Target, a bacterial HTH cro/C1-type domain-containing protein: MVKTKTRAQVFLEEQLKDEAVAESFRDGLEELRLAVKIAQLREKRGLSQTQLAARMHTSAPVISRLENQGRCNISTLKKVAEALNAVLEIDLIPKEDLKSVKS

Starting minibinder, 81 residues: QLLKEFPEDFGEDPNLFLAITVLEEQKSGRKGGFRVMKKAYLAYERIKNAPPEEAAEALEEAAEEVEEEIEEAEEEEEESN

Predicted structure:
Amino acid sequence: MVKTKTRAQVFLEEQLKDEAVAESFRDGLEELRLAVKIAQLREKRGLSQTQLAARMHTSAPVISRLENQGRCNISTLKKVAEALNAVLEIDLIPKEDLKSVKS
Amino acid sequence: QLLKEFPEDFGEDPNLFLAITVLEEQKSGRKGGFRVMKKAYLAYERIKNAPPEEAAEALEEAAEEVEEEIEEAEEEEEESN
């Protein structure tokens, strides 16, 4: 059975009609995903935050901030990827190539 | 908060659970909000990968964990004032 929309789903959709809210929401999810991915990969490598920081020639508070804010410049991302033996891929996709099909 | 107002709405939809948590924490702007959102994201991943028969109970537990984290963040903000 297909369910009707819940109150929470309707509320979310109404909030996302505001373009500024929608942009902030998407940015927040991207930051969250990045922070979580860094922590998960670090743990998969068996590294503490201090050990990862040492590989990056920085301090544990810097790593903690990355995993708790999800924001860093590209230079820092490259260092994280190298320290975790991972590949960093960055792409700029024209929005016209991503046109929504939700209409 | 919508998590408290619509707990039954989240029992079957971890995507909605995560989305509402993120939206509410962004609107509140409280310190510790990222920690709350991170806990919700980790719960979302667990539930998405869980068997469907376990997902509703796991989502309920995740909602409780997130509510506890929100309470801790609110207490921390009060203490820092």
């Amino acid at each position: 059975m297909v369910k009707t929309k819940t109150r929470a789903q309707v509320f979310l959709e109404e909030q996302l009609k505001d373009e500024a809210v929608a942009e902030s929401f998407r940015d927040g999810l991207e930051e969250l995903r990045l922070a979580v991915k860094i922590a998960q990969l670090r743990e998969k490598r068996g590294l503490s935050q201090t050990q990862l920081a040492a590989r990056m020639h920085t301090s544990a508070p810097v790593i903690s901030r990355l995993e708790n804010q999800g924001r860093c410049n590209i230079s820092t991302l490259k260092k994280v990827a190298e320290a975790l033996n991972a590949v960093l891929e960055i792409d700029l996709i024209p929005k016209e190539d991503l046109k929504s099909v939700k209409s | 908060q919508l998590l408290k107002e619509f707990p039954e709405d989240f029992g079957e939809d971890p995507n909605l659970f995560l989305a509402i948590t993120v939206l509410e924490e962004q609107k509140s702007g409280r310190k510790g909000g990222f920690r709350v959102m991170k806990k919700a994201y980790l719960a979302y991943e667990r539930i998405k990968n869980a068997p469907p028969e376990e997902a509703a109970e796991a989502l309920e537990e995740a909602a409780e964990e997130v509510e506890e984290e929100i309470e801790e963040a609110e207490e921390e903000e009060e203490e820092s004032n």

The site is mostly helical. The target's F11, L12, F25, L29, L32 and V36 offer hydrophobic surface, bordered by polar residues such as R7, Q15, S24, E31, Q40 and N68. The binder's first helix lies near target T6 and A8, its second runs across target F11, L12 and F25, and its third covers target L32 and V36.

Every structure and binding effect here is a computed estimate, not a measurement. Each candidate mutates the binder and is compared with the incumbent, the best design so far.

The first candidate, A19→Y with F34→L, is predicted to weaken binding. Binder Y19 keeps alanine's contacts with target L12 and F25 and also reaches L29, while binder L18 loses its own contact there. Binder L34 retains phenylalanine's neighbors and adds target E31 and G70. Touching more residues need not mean fitting better: tyrosine may crowd a small space, or leucine may fill a broad one poorly.

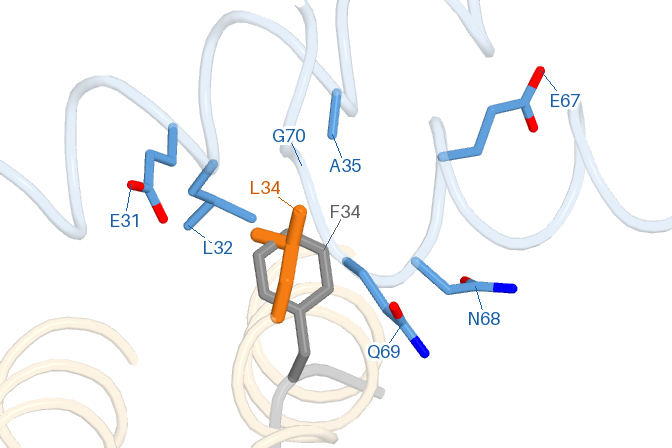
F34→L beside target E31, L32, A35 and N68, with the old side chain gray, the new one orange and target residues blue. Only one of the repeated predictions is pictured each time, with dashes for its possible hydrogen bonds; only those that persist from model to model count as bonds in the text.

Q26→R with L42→Y is computed to be favorable. In the second helix, arginine keeps glutamine's hydrogen bond to the backbone of target S24, bonds further with that serine, packs against G28 and forms a salt bridge with E31. In the third, tyrosine rests on target V36 and Q40, which leucine only grazed. Either longer side chain could account for the gain, and this candidate becomes the incumbent.

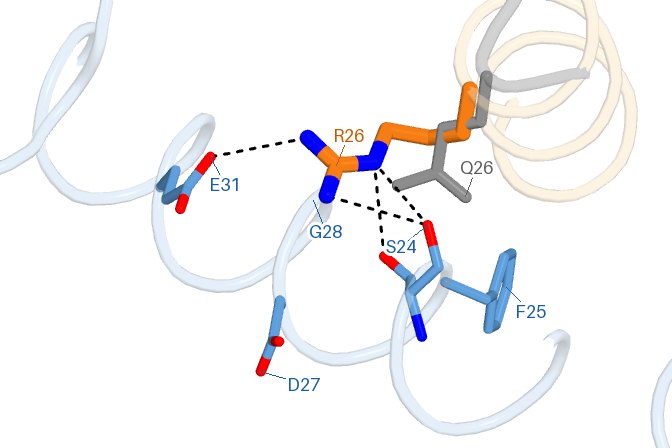
Q26→R with target S24, G28 and E31.

Next come Y41→N and E45→N, which are predicted to weaken binding. Binder Y41 covered target L32, R33 and V36, whereas the small, polar asparagine hardly reaches the patch. Binder N45 loses glutamate's hydrogen bond to target Q40, and neighboring Y42 also slips off the target. This stretch of the third helix seems to need reach.

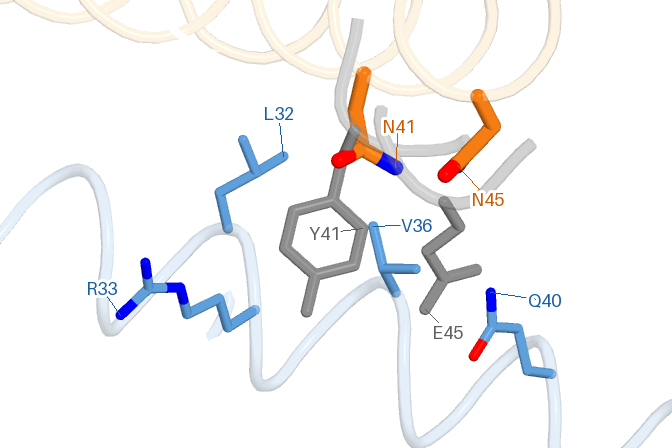
Y41→N and E45→N with target L32, R33, V36 and Q40.

Combining F6→Y with L18→R is computed to be strongly unfavorable. In the incumbent, binder F6 lies against target R7 and binder L18 against target L29. The candidate cannot be placed reliably, so its contacts are unknown. A charge facing a leucine is a plausible cause, but the added hydroxyl may matter too.

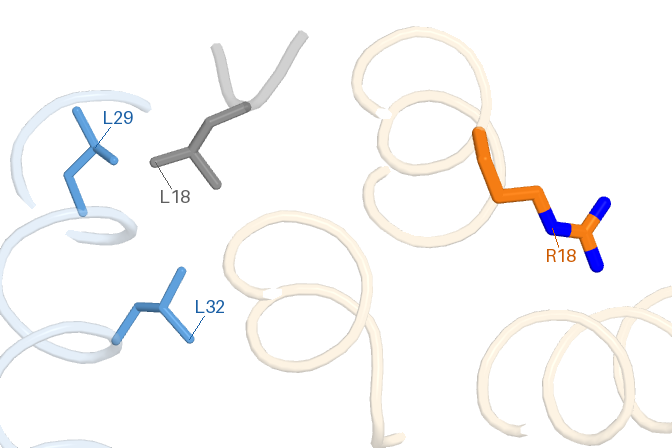
L18→R near target L29 and L32, with the variant laid onto the earlier design's pose.

L18→R with E45→P is predicted to weaken binding sharply, again leaving no trustworthy arrangement. The repeat casts suspicion on arginine beside target L29. However, proline cannot make glutamate's hydrogen bond to target Q40 and tends to disrupt helices, so it could be damaging by itself.

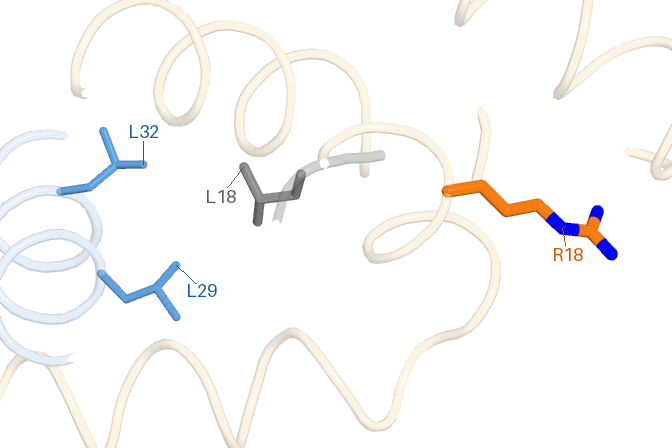
L18→R near target L29 and L32, superimposed on the earlier design's pose.

The pair D9→E and L18→F is computed to be unfavorable. Binder E9 trades packing on target A8 for a salt bridge with R7, and binder F18 extends from target L29 to L32. Meanwhile, binder Y41 loses target L32 and R33, and Y42 loses Q40. The larger ring may compete with the third helix for the same surface.

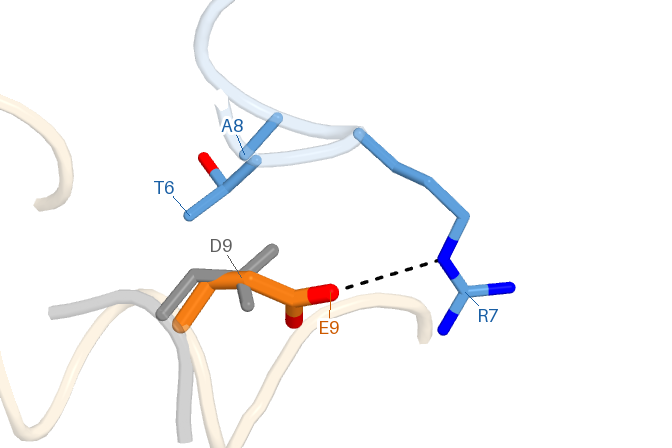
D9→E with target T6, R7 and A8.

For L2→D with V22→K, the prediction is much weaker binding. Binder L2, in a loop, rested on target F11, and binder V22, in the second helix, on target F25. No dependable complex emerges. Both mutations put a charge against an aromatic surface, where giving up water is probably costly.

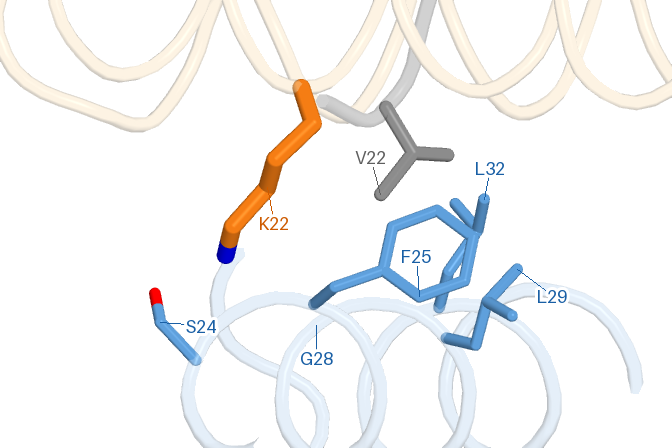
V22→K near target F25, G28 and L29, with the variant laid onto the earlier design's pose.

G11→V with A55→K is predicted to strengthen binding. Neither position, in the binder's first and fourth helices, makes a lasting target contact before or after. Elsewhere, binder F6 gains target F11, D9 bonds to the backbone of target R7, and I20 shifts from target L12 to A8, while L23 and Y41 lose some packing. The contacts do not clearly explain the gain, though replacing a flexible glycine might steady the first helix. Both mutations join the incumbent.

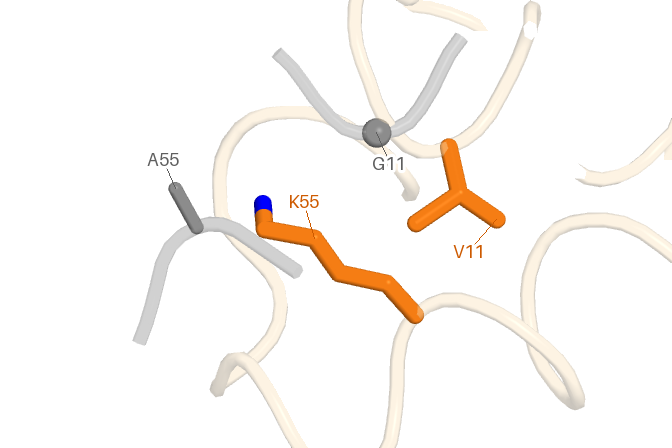
G11→V and A55→K, with no target residue close enough to be drawn.

F34→Y with Y42→H is computed to be strongly unfavorable. Binder Y34 makes hydrogen bonds to the backbone of target E31 and L32 but loses packing on A35. Binder H42 only brushes target V36, where tyrosine sat firmly, and binder K38 loses target L32. The new bonds apparently do not repay the lost nonpolar packing.

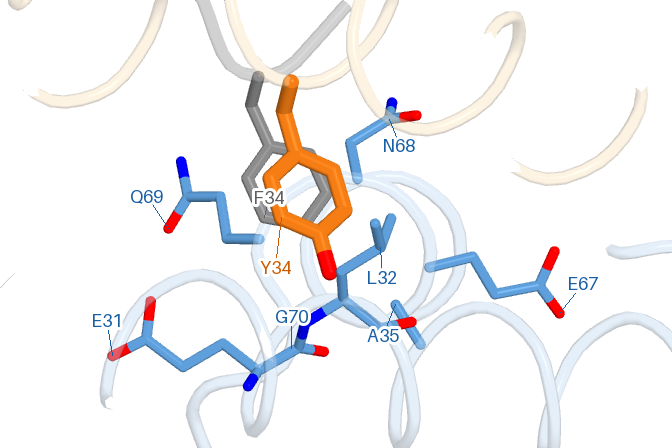
F34→Y with target E31, L32, A35 and N68.

Introducing E5→M and E75→A leaves predicted binding essentially unchanged. Binder position 5 just skims target R7 as either residue, and position 75, in the fourth helix, has no stable contact. Neither acid appears to contribute much, and the incumbent stays.

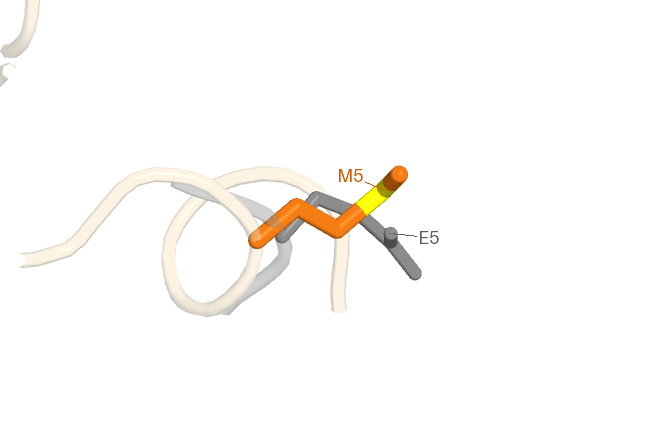
E5→M, with no target residue close enough to be drawn.

F10→Y with F34→Y is predicted to weaken binding. Binder position 10 remains at the fringe of target A8. Binder Y34 this time keeps only target N68, giving up E31, L32, A35 and Q69. Tyrosine has now lost target A35 in both settings, suggesting that its hydroxyl is awkward to accommodate here.

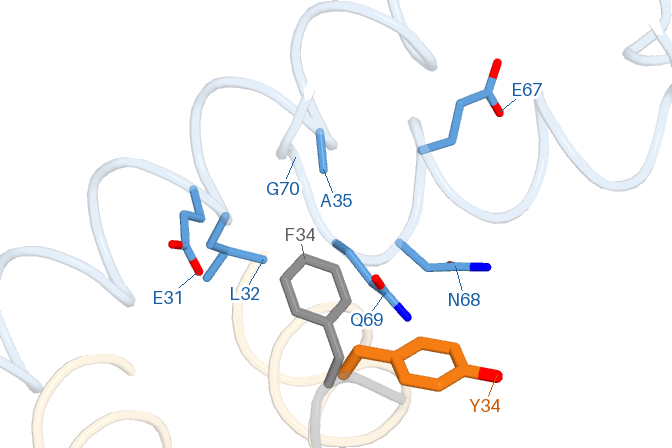
F34→Y among target E31, L32, A35, N68 and Q69.

R26→Q with R30→K is computed to be about neutral. Binder Q26 preserves the hydrogen bonds to target S24 and the packing on S24 and G28, but drops the salt bridge with E31. Binder position 30, in a loop, has no lasting contact either way. The salt bridge therefore looks dispensable, hinting that L42→Y mattered in the earlier gain, though it is never tested alone. The incumbent keeps both arginines.

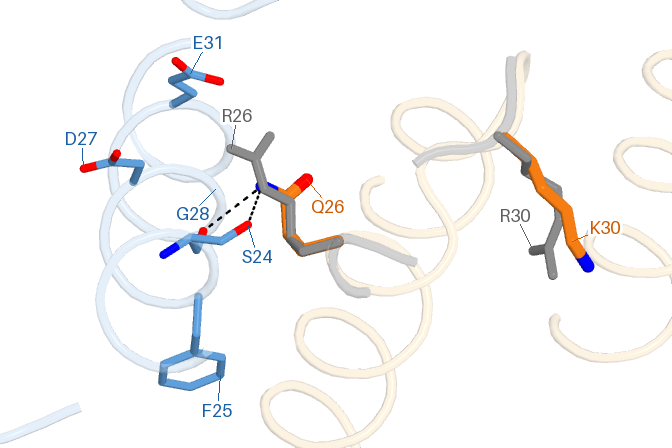
R26→Q and R30→K, with target S24, G28 and E31.

Together, L16→A and V22→G are predicted to weaken binding greatly. Binder L16 packed against target A8 and Q9, and binder V22 against target F25 and L29. After both are trimmed, the binder's placement is uncertain. Lost hydrophobic bulk is a likely reason, and glycine may also loosen the second helix.

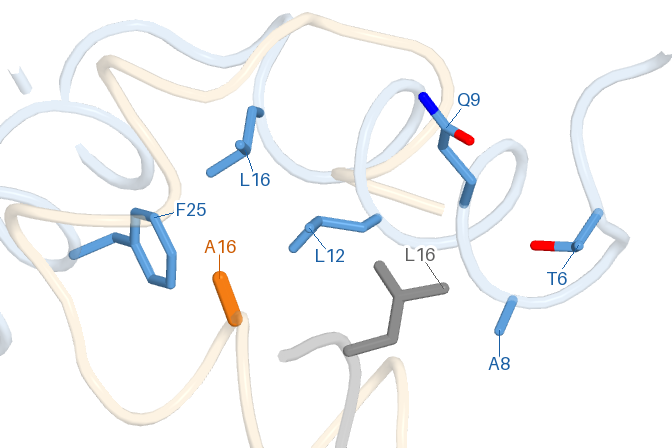
L16→A near target A8, Q9 and L12, with the variant laid onto the earlier design's pose.

L18→D with R26→Y is computed to be highly unfavorable and yields no reliable complex. Binder L18 now only lightly touches target L29 and L32, but aspartate would bring a charge to that nonpolar patch. Tyrosine may also be unable to reproduce binder R26's bonds to target S24. Their shares of the loss cannot be separated.

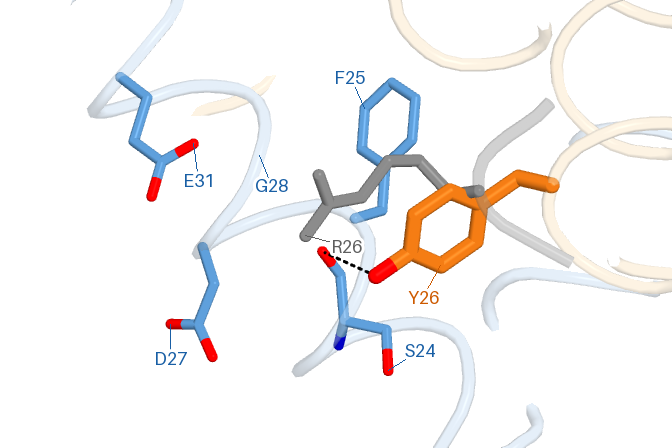
R26→Y with target S24, G28 and E31.

With L16→K and F34→Q, binding is predicted to weaken substantially. Binder K16 keeps leucine's contacts, adds target L12 and makes a hydrogen bond to target Q9. Binder Q34 touches target N68 and bonds to its backbone, but abandons E31, L32, A35 and Q69. Once more, polar contacts seem a poor exchange for a well-seated ring.

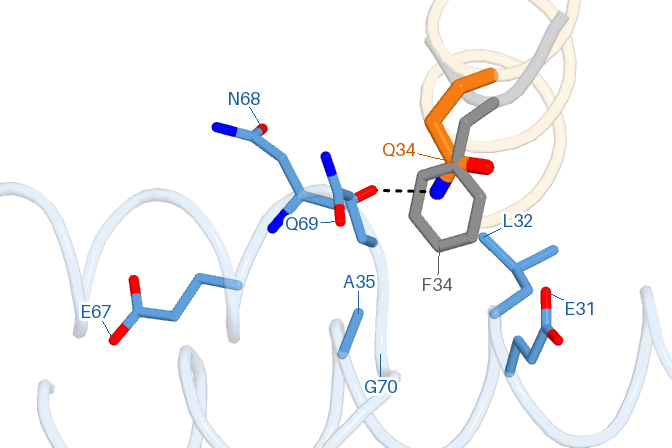
F34→Q with target L32, A35, N68 and Q69.

F10→V with M37→L is computed to be unfavorable. Binder V10 loses phenylalanine's faint contact with target A8, while L37 packs on target L32 as methionine did. These local changes explain little. However, binder L16 loses target Q9, and I20 exchanges target A8 and F11 for L12, so the mutations may act by shifting the second helix.

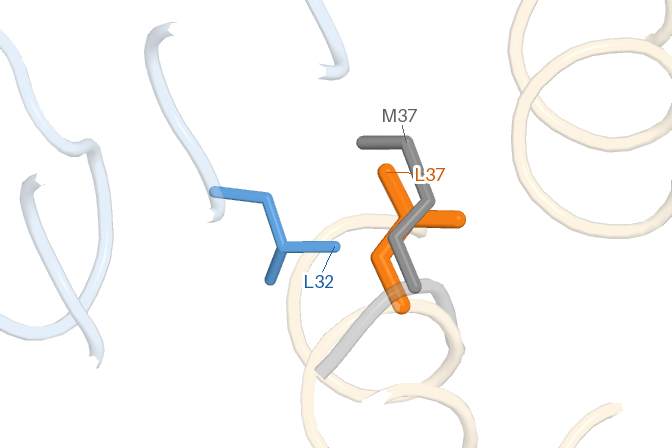
M37→L beside target L32.

The best design carries G11→V, Q26→R, L42→Y and A55→K. It has a confidently modelled interface and is predicted to bind far better than the starting design.

Final binder: QLLKEFPEDFVEDPNLFLAITVLEERKSGRKGGFRVMKKAYYAYERIKNAPPEEKAEALEEAAEEVEEEIEEAEEEEEESN

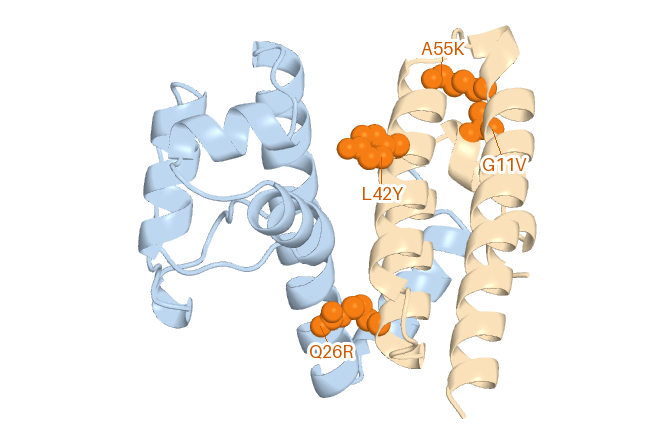
The final complex, with the target pale blue, the binder pale orange and side chains that differ from the start as orange spheres.

For this target, the predictions favor continuous hydrophobic coverage with polar bonds along its edges. Because mutations come in pairs, each positional preference is an inference. Binder L2 and F6 cover target F11, while the second helix lays L16, A19, I20, V22 and L23 along the surface formed by target A8, F11, L12, F25 and L29. These positions appear to want nonpolar side chains of about their present size, as does nearby L18. On the third helix, phenylalanine is favored at 34, between target L32, A35 and N68, and tyrosines at 41 and 42 cover target V36, with M37 on target L32.

At the edges, binder D9 bonds to the backbone of target R7 and A8, K27 to target Q15, K38 to target E67 and N68, and E45 to target Q40. Position 26 suits a long hydrogen-bond donor for target S24, either arginine or glutamine. The noncontacting V11 and K55 are worth keeping together.

The predictions argue against charges at binder positions 2, 16, 18 and 22, against shrinking 16, 22, 41 or 42, and against trading the packing of F34 for hydrogen bonds.